Side-chain replacements in an antibody Fv modelled against a glutathione transferase

Target, a protostome glutathione transferase or one domain of it: MEYKFYYFPGRGLGEIARQIFALAGVHYEDIRVTQDKWPEIKPLMPFEQMPVLEVDGQQIPQSLAIARYLARKYGILI

Starting Fv: VH: QVQLQQSGTELKKPGASVKISCKATGYDITDYTFEWIKQRPGHGLEWIGEIDLSKGTINYNENFKGKATFTANTSSNTVYMQLSSLTSEDSAVYYCARSLLGLPPQYWGQGTLVTVSA VL: DIVMTQSQKFMSTSVGDRVSVTCKASQNVGYYLAWYQEKPGQSPKTLIYSATNRASGVPDRFTGSASGTDFTLTITNVQSEDLAEYFCQQRRSTPYTFGGGTKLEIK

In silico complex, binder last:
């Protein structure tokens, strides 16, 4: 599994997913999108929103859906 | 508004070299990746490689190592591709494209026609 | 290198029809696949990214699908402005290889 996680540099809604990755000991690429770069990325994100998790290139939007996906996959209660 | 303006048509003899420019307007190039693509009639599109100005890295398609060289001049907001030791197989339209964070490019130059003939 | 094969080089259709452009990868690329449209006299434009997601502003009559290493771009209710060449590209690993292209002609 290749994971890429897209969010702004701050903690915010992205922190839950980052914590699940850390607890599971799973490697992911942490892609921090700065505000000045967001307009170019936005058209290539589902619902034009972040956070987005890519799993082998397939994009999963919405922070709660991402957390549920990772928690189910790695057996973590949330 | 982001635009990529490429240099004009080049007519070259075998063995010469050519340097194609790709000038960005609307944004500073320093945090973006620029990809170069070759288009020959009947051969479709071929990815030449990329220069990632944020990481300072360059990746060439193995088929173009020694043929293509990427450079950039941030003060002129321009990226370049040089093609050396030209042959008829190098006759093509060449595109530059700007991408970000591994996603497909949203901005393409207009293309530069290079013709190599004796 | 990952070889991307578009077995149909040329397709002819009529306004209002449904067409499917196919693309096969020589190995697993996951969902790291893009579709591009190149209209006559224009540079390529991204239609589909991540195999199945439309880029912003792309009409919903363009649909991407994936099954293993087989990828399909489907155009429903074809319009005259869809006259173009269509390319797939894998973006899983460098070199980011393209398919050979499929030219769609509208009768």
């Amino acid at each position: 599994m290749e994971y890429k996680f897209y969010y702004f540099p701050g903690r915010g809604l992205g922190e839950i997913a980052r914590q699940i990755f850390a607890l599971a000991g799973v490697h992911y690429e942490d892609i921090r999108v700065t505000q000045d770069k967001w307009p170019e990325i936005k058209p290539l994100m589902p619902f034009e929103q972040m956070p987005v998790l890519e799993v082998d290139g397939q994009q999963i939007p919405q922070s709660l859906a991402i957390a549920r996906y990772l928690a189910r996959k790695y057996g973590i209660l949330i | 508004q982001v635009q990529l303006q490429q240099s004009g048509t080049e007519l070259k003899k075998p063995g010469a070299s050519v340097k194609i420019s790709c000038k960005a307007t609307g944004y500073d190039i320093t945090d973006y990746t620029f990809e170069w693509i070759k288009q020959r009639p009947g051969h479709g599109l071929e990815w030449i490689g990329e220069i990632d100005l944020s990481k300072g890295t360059i990746n060439y398609n193995e088929n173009f190592k020694g043929k293509a060289t990427f450079t950039a001049n941030t003060s002129s907001n321009t990226v370049y591709m040089q093609l050396s030791s030209l042959t008829s197989e190098d006759s093509a339209v060449y595109y530059c494209a700007r991408s970000l964070l591994g996603l497909p490019p949203q901005y393409w130059g207009q293309g530069t026609l290079v013709t190599v003939s004796a | 290198d990952i070889v991307m094969t578009q077995s149909q080089k040329f397709m002819s259709t009529s306004v209002g029809d449904r067409v499917s452009v196919t693309c096969k990868a020589s190995q697993n690329v996951g969902y790291y696949l893009a579709w591009y449209q190149e209209k006559p006299g224009q540079s390529p434009k991204t239609l589909i990214y991540s195999a199945t997601n439309r880029a912003s502003g792309v009409p919903d009559r363009f649909t991407g699908s994936a099954s293993g290493t087989d990828f399909t771009l489907t155009i429903t209710n074809v319009q005259s402005e869809d006259l173009a060449e269509y390319f797939c590209q894998q973006r899983r690993s460098t070199p980011y290889t393209f398919g050979g292209g499929t030219k769609l002609e509208i009768k």

The site comprised a helical face of the target (Lys37, Glu40, Ile41, Pro43, Leu44) and neighbouring strands and loops, including Tyr6, Ile31, Val33, Met45 and the stretch from Asp56 to Gln59. VH covered most of the helix, while VL reached Leu44 and the region around Gly57. Numbering is sequential along each chain, and residues without a VH or VL label belong to the target. All structures and binding outcomes here were computed, and none came from an assay. Each candidate was built on, and compared with, the best design to that point, called the baseline.

When VH Leu101Glu and VL Tyr32Trp/Arg92Asn were tried, predicted binding dropped sharply. In the baseline, VH Leu101 in CDR-H3 lay against Ile31, Val33 and Ile41, VL Tyr32 in CDR-L1 hydrogen-bonded to Glu2 and Gly57, and VL Arg92 in CDR-L3 paired with Asp56. The candidate could not be placed reliably. A carboxylate on a hydrophobic patch is a plausible cause, though not a proven one.

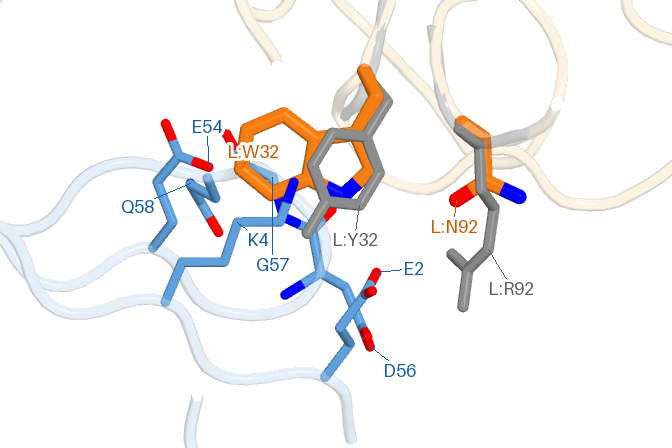
VL Tyr32Trp/Arg92Asn laid onto the earlier pose near Glu2, Lys4 and Asp56, with old side chains gray, new ones orange and target residues blue. Only one of the repeated predictions is pictured each time, with dashes for its possible hydrogen bonds; a bond that most other predictions lack is treated as absent in the text.

VH Tyr32Phe and VL Tyr49Phe/Ser50Arg seemed inconsequential for predicted binding. VH Phe32 in CDR-H1 kept Lys37 but left Glu40, and the framework residue VL Phe49 stayed on Leu44 without the hydroxyl that had bonded to the target backbone. VL Arg50 in CDR-L2 exchanged a hydrogen bond to Gly57 for a salt bridge with Glu54, close to the like charge of Lys4. Gains and losses may have cancelled, and the baseline was kept.

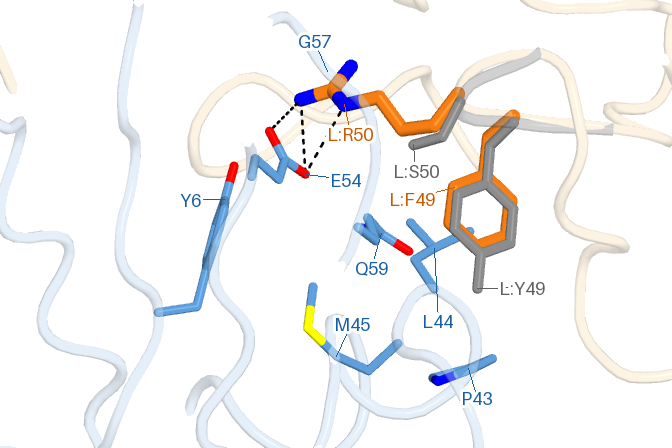
VL Tyr49Phe/Ser50Arg beside Leu44, Met45, Glu54 and Gly57.

With VH Tyr32Pro/Leu101Ile and VL Tyr32Leu, the modelled complex seemed far more loosely bound. No dependable pose emerged. Proline could have distorted CDR-H1 beside Lys37, isoleucine changed the shape presented to Ile31 and Val33, and leucine could not reproduce the hydroxyl bonding of VL Tyr32, but these effects were inseparable.

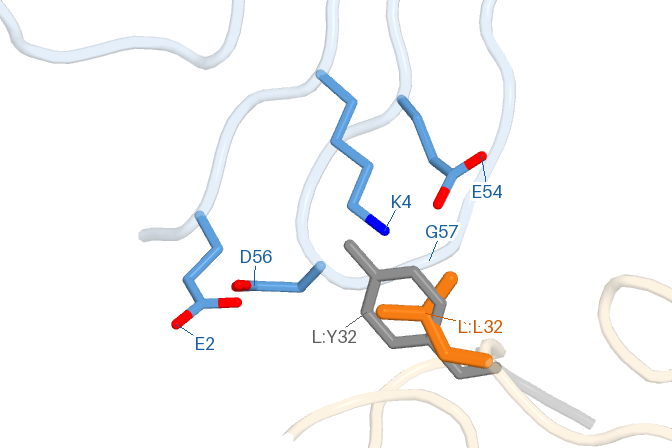
VL Tyr32Leu with Glu2, Lys4, Asp56 and Gly57.

VH Tyr32Phe/Leu100Phe/Gln106Arg appeared binding-neutral in the model and was not adopted. In CDR-H3, VH Phe100 covered Lys37, Glu40 and Ile41 as leucine had, while VH Arg106 kept Leu44, reached Pro43 and bonded to the Glu40 backbone. Against this, VH Phe32 touched only Glu40, VH Leu103 left Tyr6, and VH Tyr107 left Glu40.

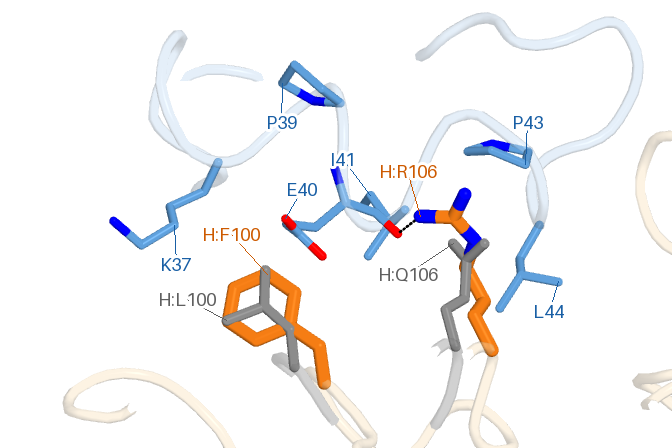
VH Leu100Phe/Gln106Arg along Lys37, Glu40, Ile41, Pro43 and Leu44.

On trying VH Leu103Phe/Gln106Arg, predicted binding rose, and this candidate became the baseline. VH Phe103 in CDR-H3 met the same residues as leucine, namely Tyr6, Ile41, Leu44 and Met45, and its larger ring may have filled that hydrophobic pocket better. VH position 106 shifted from Leu44 to the acidic Glu40. The gain came despite lost contacts elsewhere, including the bond from VL Tyr32 to Glu2, and could not be assigned to either replacement alone.

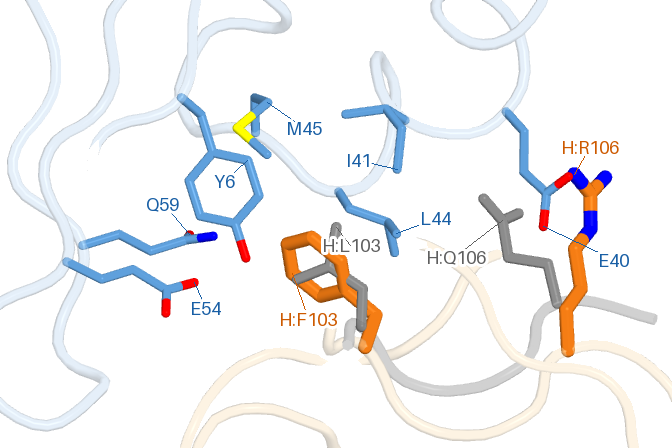
VH Leu103Phe/Gln106Arg with Tyr6, Glu40, Ile41, Leu44 and Met45.

Placed alone in the new baseline, VH Leu100Phe seemed to make no difference to computed binding. The ring again lay on Lys37, Glu40 and Ile41, while neighbouring contacts came and went. Extra bulk apparently offered nothing here, and leucine was retained.

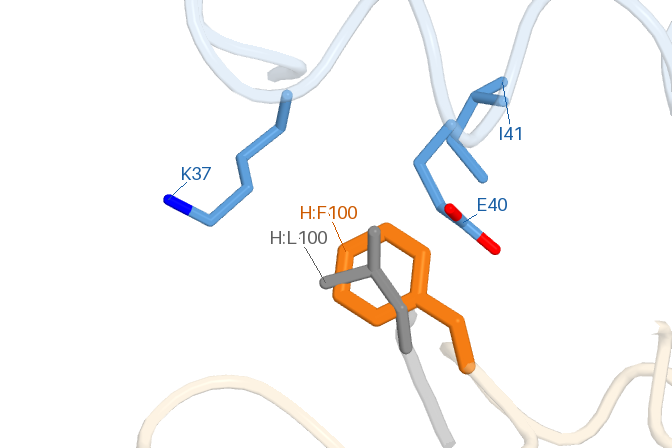
VH Leu100Phe against Lys37, Glu40 and Ile41.

With VL Tyr31Arg, the predicted complex seemed just as tightly bound, and the baseline stood. This CDR-L1 residue lost Gln58 but kept its contact with Gly57 and its backbone hydrogen bond to Asp56. That bond needs no particular side chain, which may explain the tolerance.

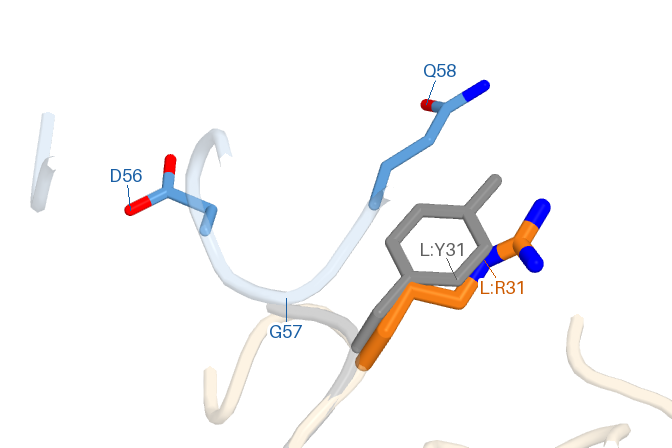
VL Tyr31Arg beside Asp56, Gly57 and Gln58.

VH Leu100Met with VL Tyr31Trp/Tyr32Gln appeared to hurt modelled binding badly. The candidate changed both tyrosines facing Asp56 and Gly57, as well as the leucine on the target helix. Its placement was too uncertain for new contacts to explain the loss.

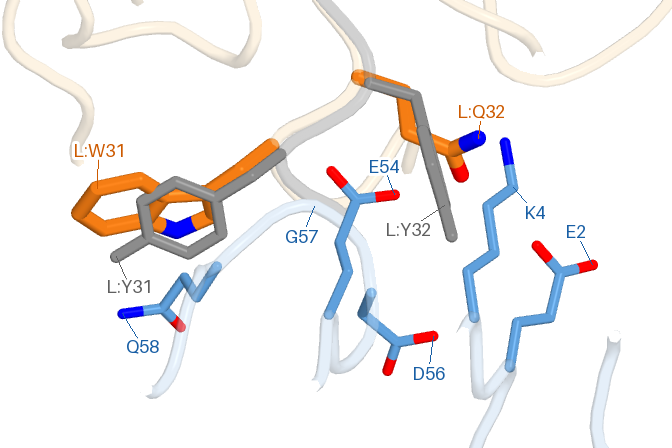
VL Tyr31Trp/Tyr32Gln near Lys4, Asp56, Gly57 and Gln58.

When VL Ala55Phe was tried, binding rose according to the model, and the replacement was carried forward. The alanine in CDR-L2 had made no consistent contact, whereas phenylalanine reached Leu44. Covering more of this hydrophobic side chain, already flanked by VH Phe103 and VL Tyr49, probably accounted for the gain. VL Ser50 also regained its bond to the Gly57 backbone.

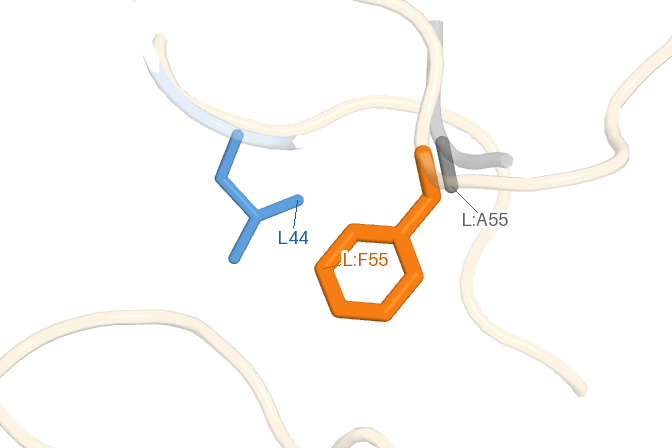
VL Ala55Phe beside Leu44.

VH Arg98Gly/Arg106Val seemed strongly unfavorable to predicted binding. Both CDR-H3 arginines had engaged Glu40, VH Arg98 through a salt bridge, and neither new residue held any lasting contact. A salt bridge between VH Lys55 in CDR-H2 and Glu29 also disappeared. The result suggested that Glu40 needed a positive partner, for which a new hydrogen bond from VH Tyr32 was no substitute.

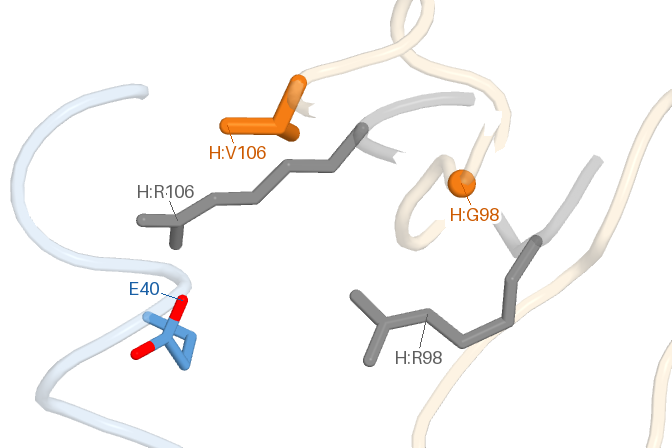
VH Arg98Gly/Arg106Val near Glu40.

With VH Leu100Ile/Phe103Tyr and VL Phe55Tyr, the computed complex seemed much looser. VH Tyr103 hydrogen-bonded to Tyr6, Glu54 and Gln59 but left Ile41, VH Ile100 left Lys37, and VL Tyr55 remained on Leu44. The salt bridges to Lys37 and Glu29 were lost. The new hydrogen bonds may not have repaid the cost of burying a hydroxyl and loosening the helix contacts.

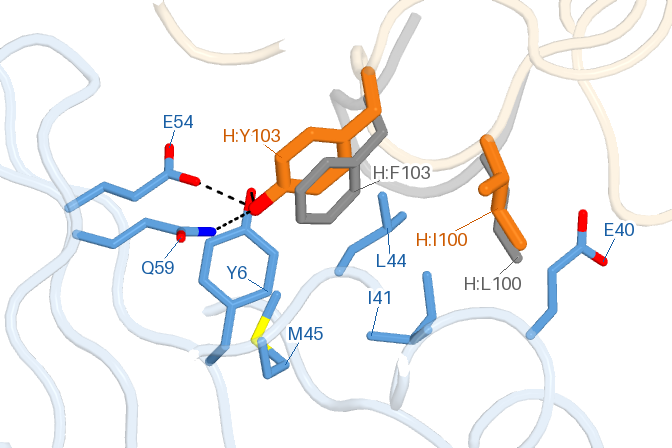
VH Leu100Ile/Phe103Tyr among Tyr6, Ile41, Leu44, Glu54 and Gln59.

VH Asp31Trp on its own appeared very harmful to binding in the model. The CDR-H1 aspartate had formed a salt bridge with Lys37, despite sitting near Asp36. Tryptophan rested on both residues without pairing with the charge, and the bond from VH Leu101 to Tyr6 and the Glu29 salt bridge were lost too. Charge pairing or small size evidently mattered more here than added surface.

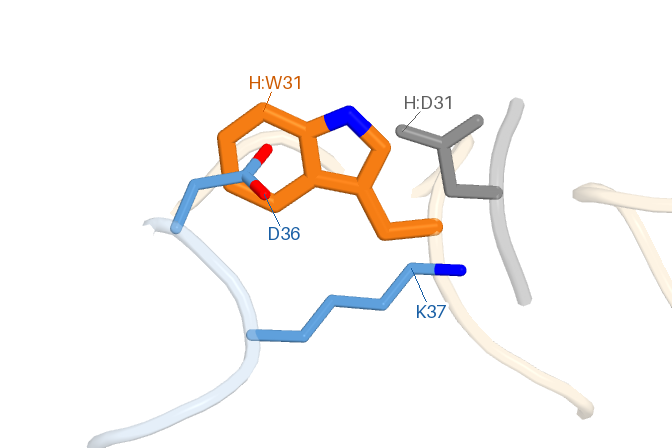
VH Asp31Trp against Asp36 and Lys37.

On trying VH Lys55Asn and VL Asn53Tyr/Arg92His, predicted binding fell steeply. VH Lys55 had paired with Glu29, VL Asn53 in CDR-L2 had bonded to Gln59, and VL Arg92 had grazed Glu2. The Fv took a different pose, with VH Asn55 at the backbone of Arg72 and Lys73 and VL Tyr53 on Pro46, Phe47 and Pro61. The original polar contacts may have helped to fix its orientation.

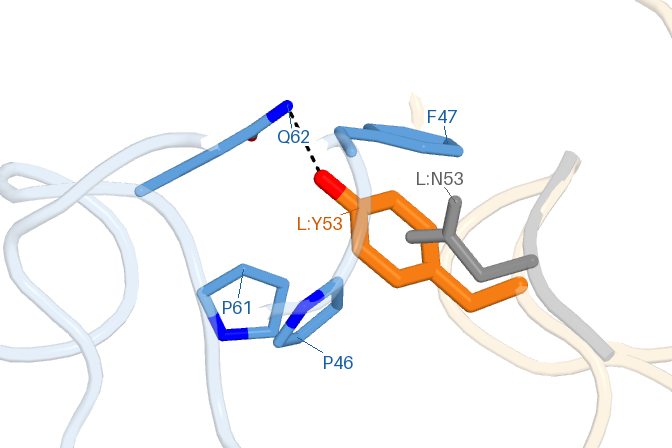
VL Asn53Tyr near Pro46, Phe47 and Pro61, with the old binder laid onto the new pose.

VH Phe103Val with VL Tyr32Trp seemed highly unfavorable to modelled binding. Valine reached only Leu44, giving up Tyr6, Ile41 and Met45. VL Trp32 kept the tyrosine's packing partners, but both it and VL Ser50 lacked the former bonds to Gly57. An underfilled pocket was a likely contributor, although the VL replacement may have shared the blame.

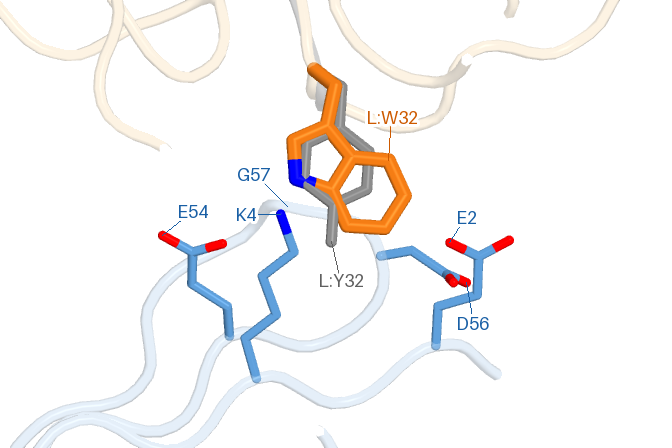
VL Tyr32Trp with Glu2, Lys4, Asp56 and Gly57.

With VH Arg106Lys, the complex seemed equally tight in the prediction, and arginine was kept. Lysine lay against Glu40 in the same way, suggesting that either long, positive side chain would serve.

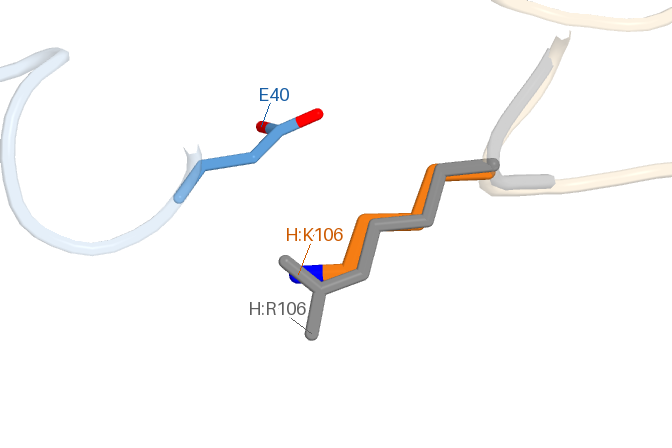
VH Arg106Lys beside Glu40.

VH Leu101Val/Phe103Leu with VL Tyr31Thr appeared to weaken computed binding severely. No trustworthy pose was obtained. All three side chains shrank, which may have thinned the packing on Ile31, the Tyr6 pocket and Gln58 at once. Leucine at VH position 103 had been compatible with the starting pose, so it was unlikely to be the whole explanation.

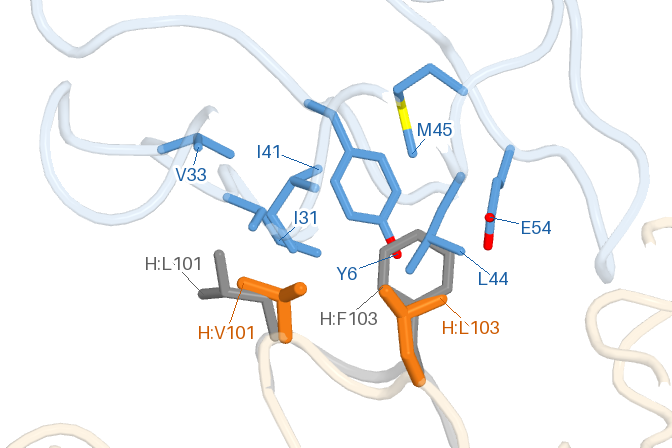
VH Leu101Val/Phe103Leu near Tyr6, Ile31, Val33, Ile41 and Met45.

When VH Ser54Glu/Gly56Asp/Arg106Gln was tried, predicted binding dropped. The two CDR-H2 positions stayed clear of the target before and after, while VH Gln106 only brushed Glu40 and Leu44. Removing a positive charge and adding negative ones may have been a poor match for a site bearing Glu29 and Glu40.

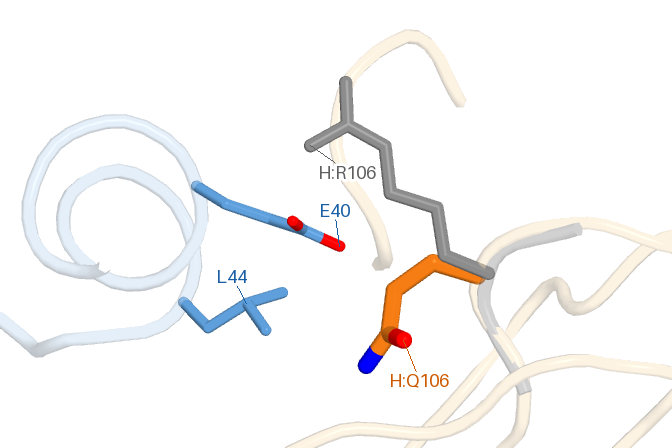
VH Arg106Gln near Glu40 and Leu44.

VH Ser54Gly/Leu101Tyr with VL Tyr32Asn seemed favorable to predicted binding and was adopted. VH Tyr101 kept the backbone bond to Tyr6 and the packing on Ile31, Val33 and Ile41, and it added Lys37 and hydrogen bonds to the backbone of Arg32 and Thr34. VH Gly54, like the serine, made no regular contact. VL Asn32 largely withdrew from the target, while VL Arg92 settled onto Glu2. The contacts pointed to VH Tyr101 as the source of the gain, though it was not tested alone. The result also showed that VL Tyr32, replaced in several poor candidates, was dispensable in this setting.

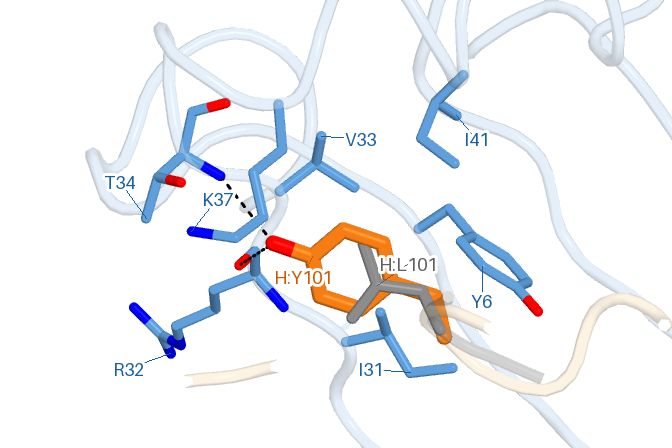
VH Leu101Tyr among Tyr6, Ile31, Arg32, Val33, Thr34, Lys37 and Ile41.

That candidate was the best overall. It carried VH Ser54Gly/Leu101Tyr/Leu103Phe/Gln106Arg and VL Tyr32Asn/Ala55Phe, had a confidently modelled interface, and was predicted to bind far better than the starting Fv.

Final Fv: VH: QVQLQQSGTELKKPGASVKISCKATGYDITDYTFEWIKQRPGHGLEWIGEIDLGKGTINYNENFKGKATFTANTSSNTVYMQLSSLTSEDSAVYYCARSLYGFPPRYWGQGTLVTVSA VL: DIVMTQSQKFMSTSVGDRVSVTCKASQNVGYNLAWYQEKPGQSPKTLIYSATNRFSGVPDRFTGSASGTDFTLTITNVQSEDLAEYFCQQRRSTPYTFGGGTKLEIK

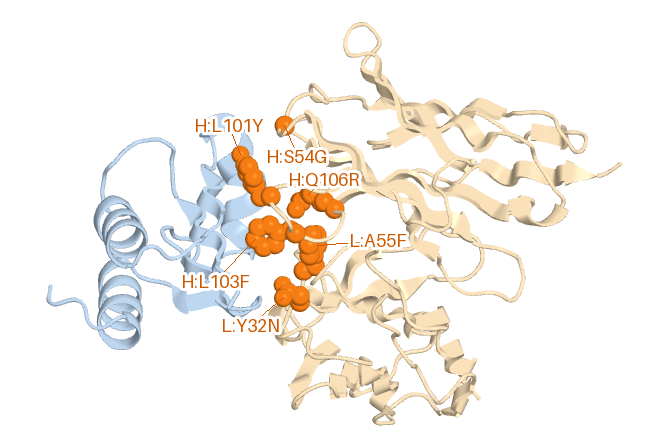
The whole final complex, with the target pale blue, the binder pale orange and side chains that differ from the start as orange spheres.

Overall, the predictions favored large hydrophobic side chains at the centre of this site: phenylalanine at VH 103 among Tyr6, Ile41, Leu44 and Met45, phenylalanine at VL 55 on Leu44, and tyrosine at VH 101, where it could both cover Ile31 and Val33 and bond to the target backbone. Leucine sufficed at VH 100. Around this core they favored complementary charges, with VH Asp31 at Lys37, VH Lys55 at Glu29, and VH Arg98 plus arginine or lysine at VH 106 for Glu40. On VL, the best design kept backbone bonding from position 31 to Asp56 and the small hydrogen-bonding residues Ser50 and Asn53 at Gly57 and Gln59. The clearest thing to avoid was replacing VH Asp31 with a bulky uncharged residue. Evidence from combined replacements also argued against stripping the positive charges near Glu40, shrinking VH 101 or 103, putting an acid at VH 101, or adding a hydroxyl at VH 103.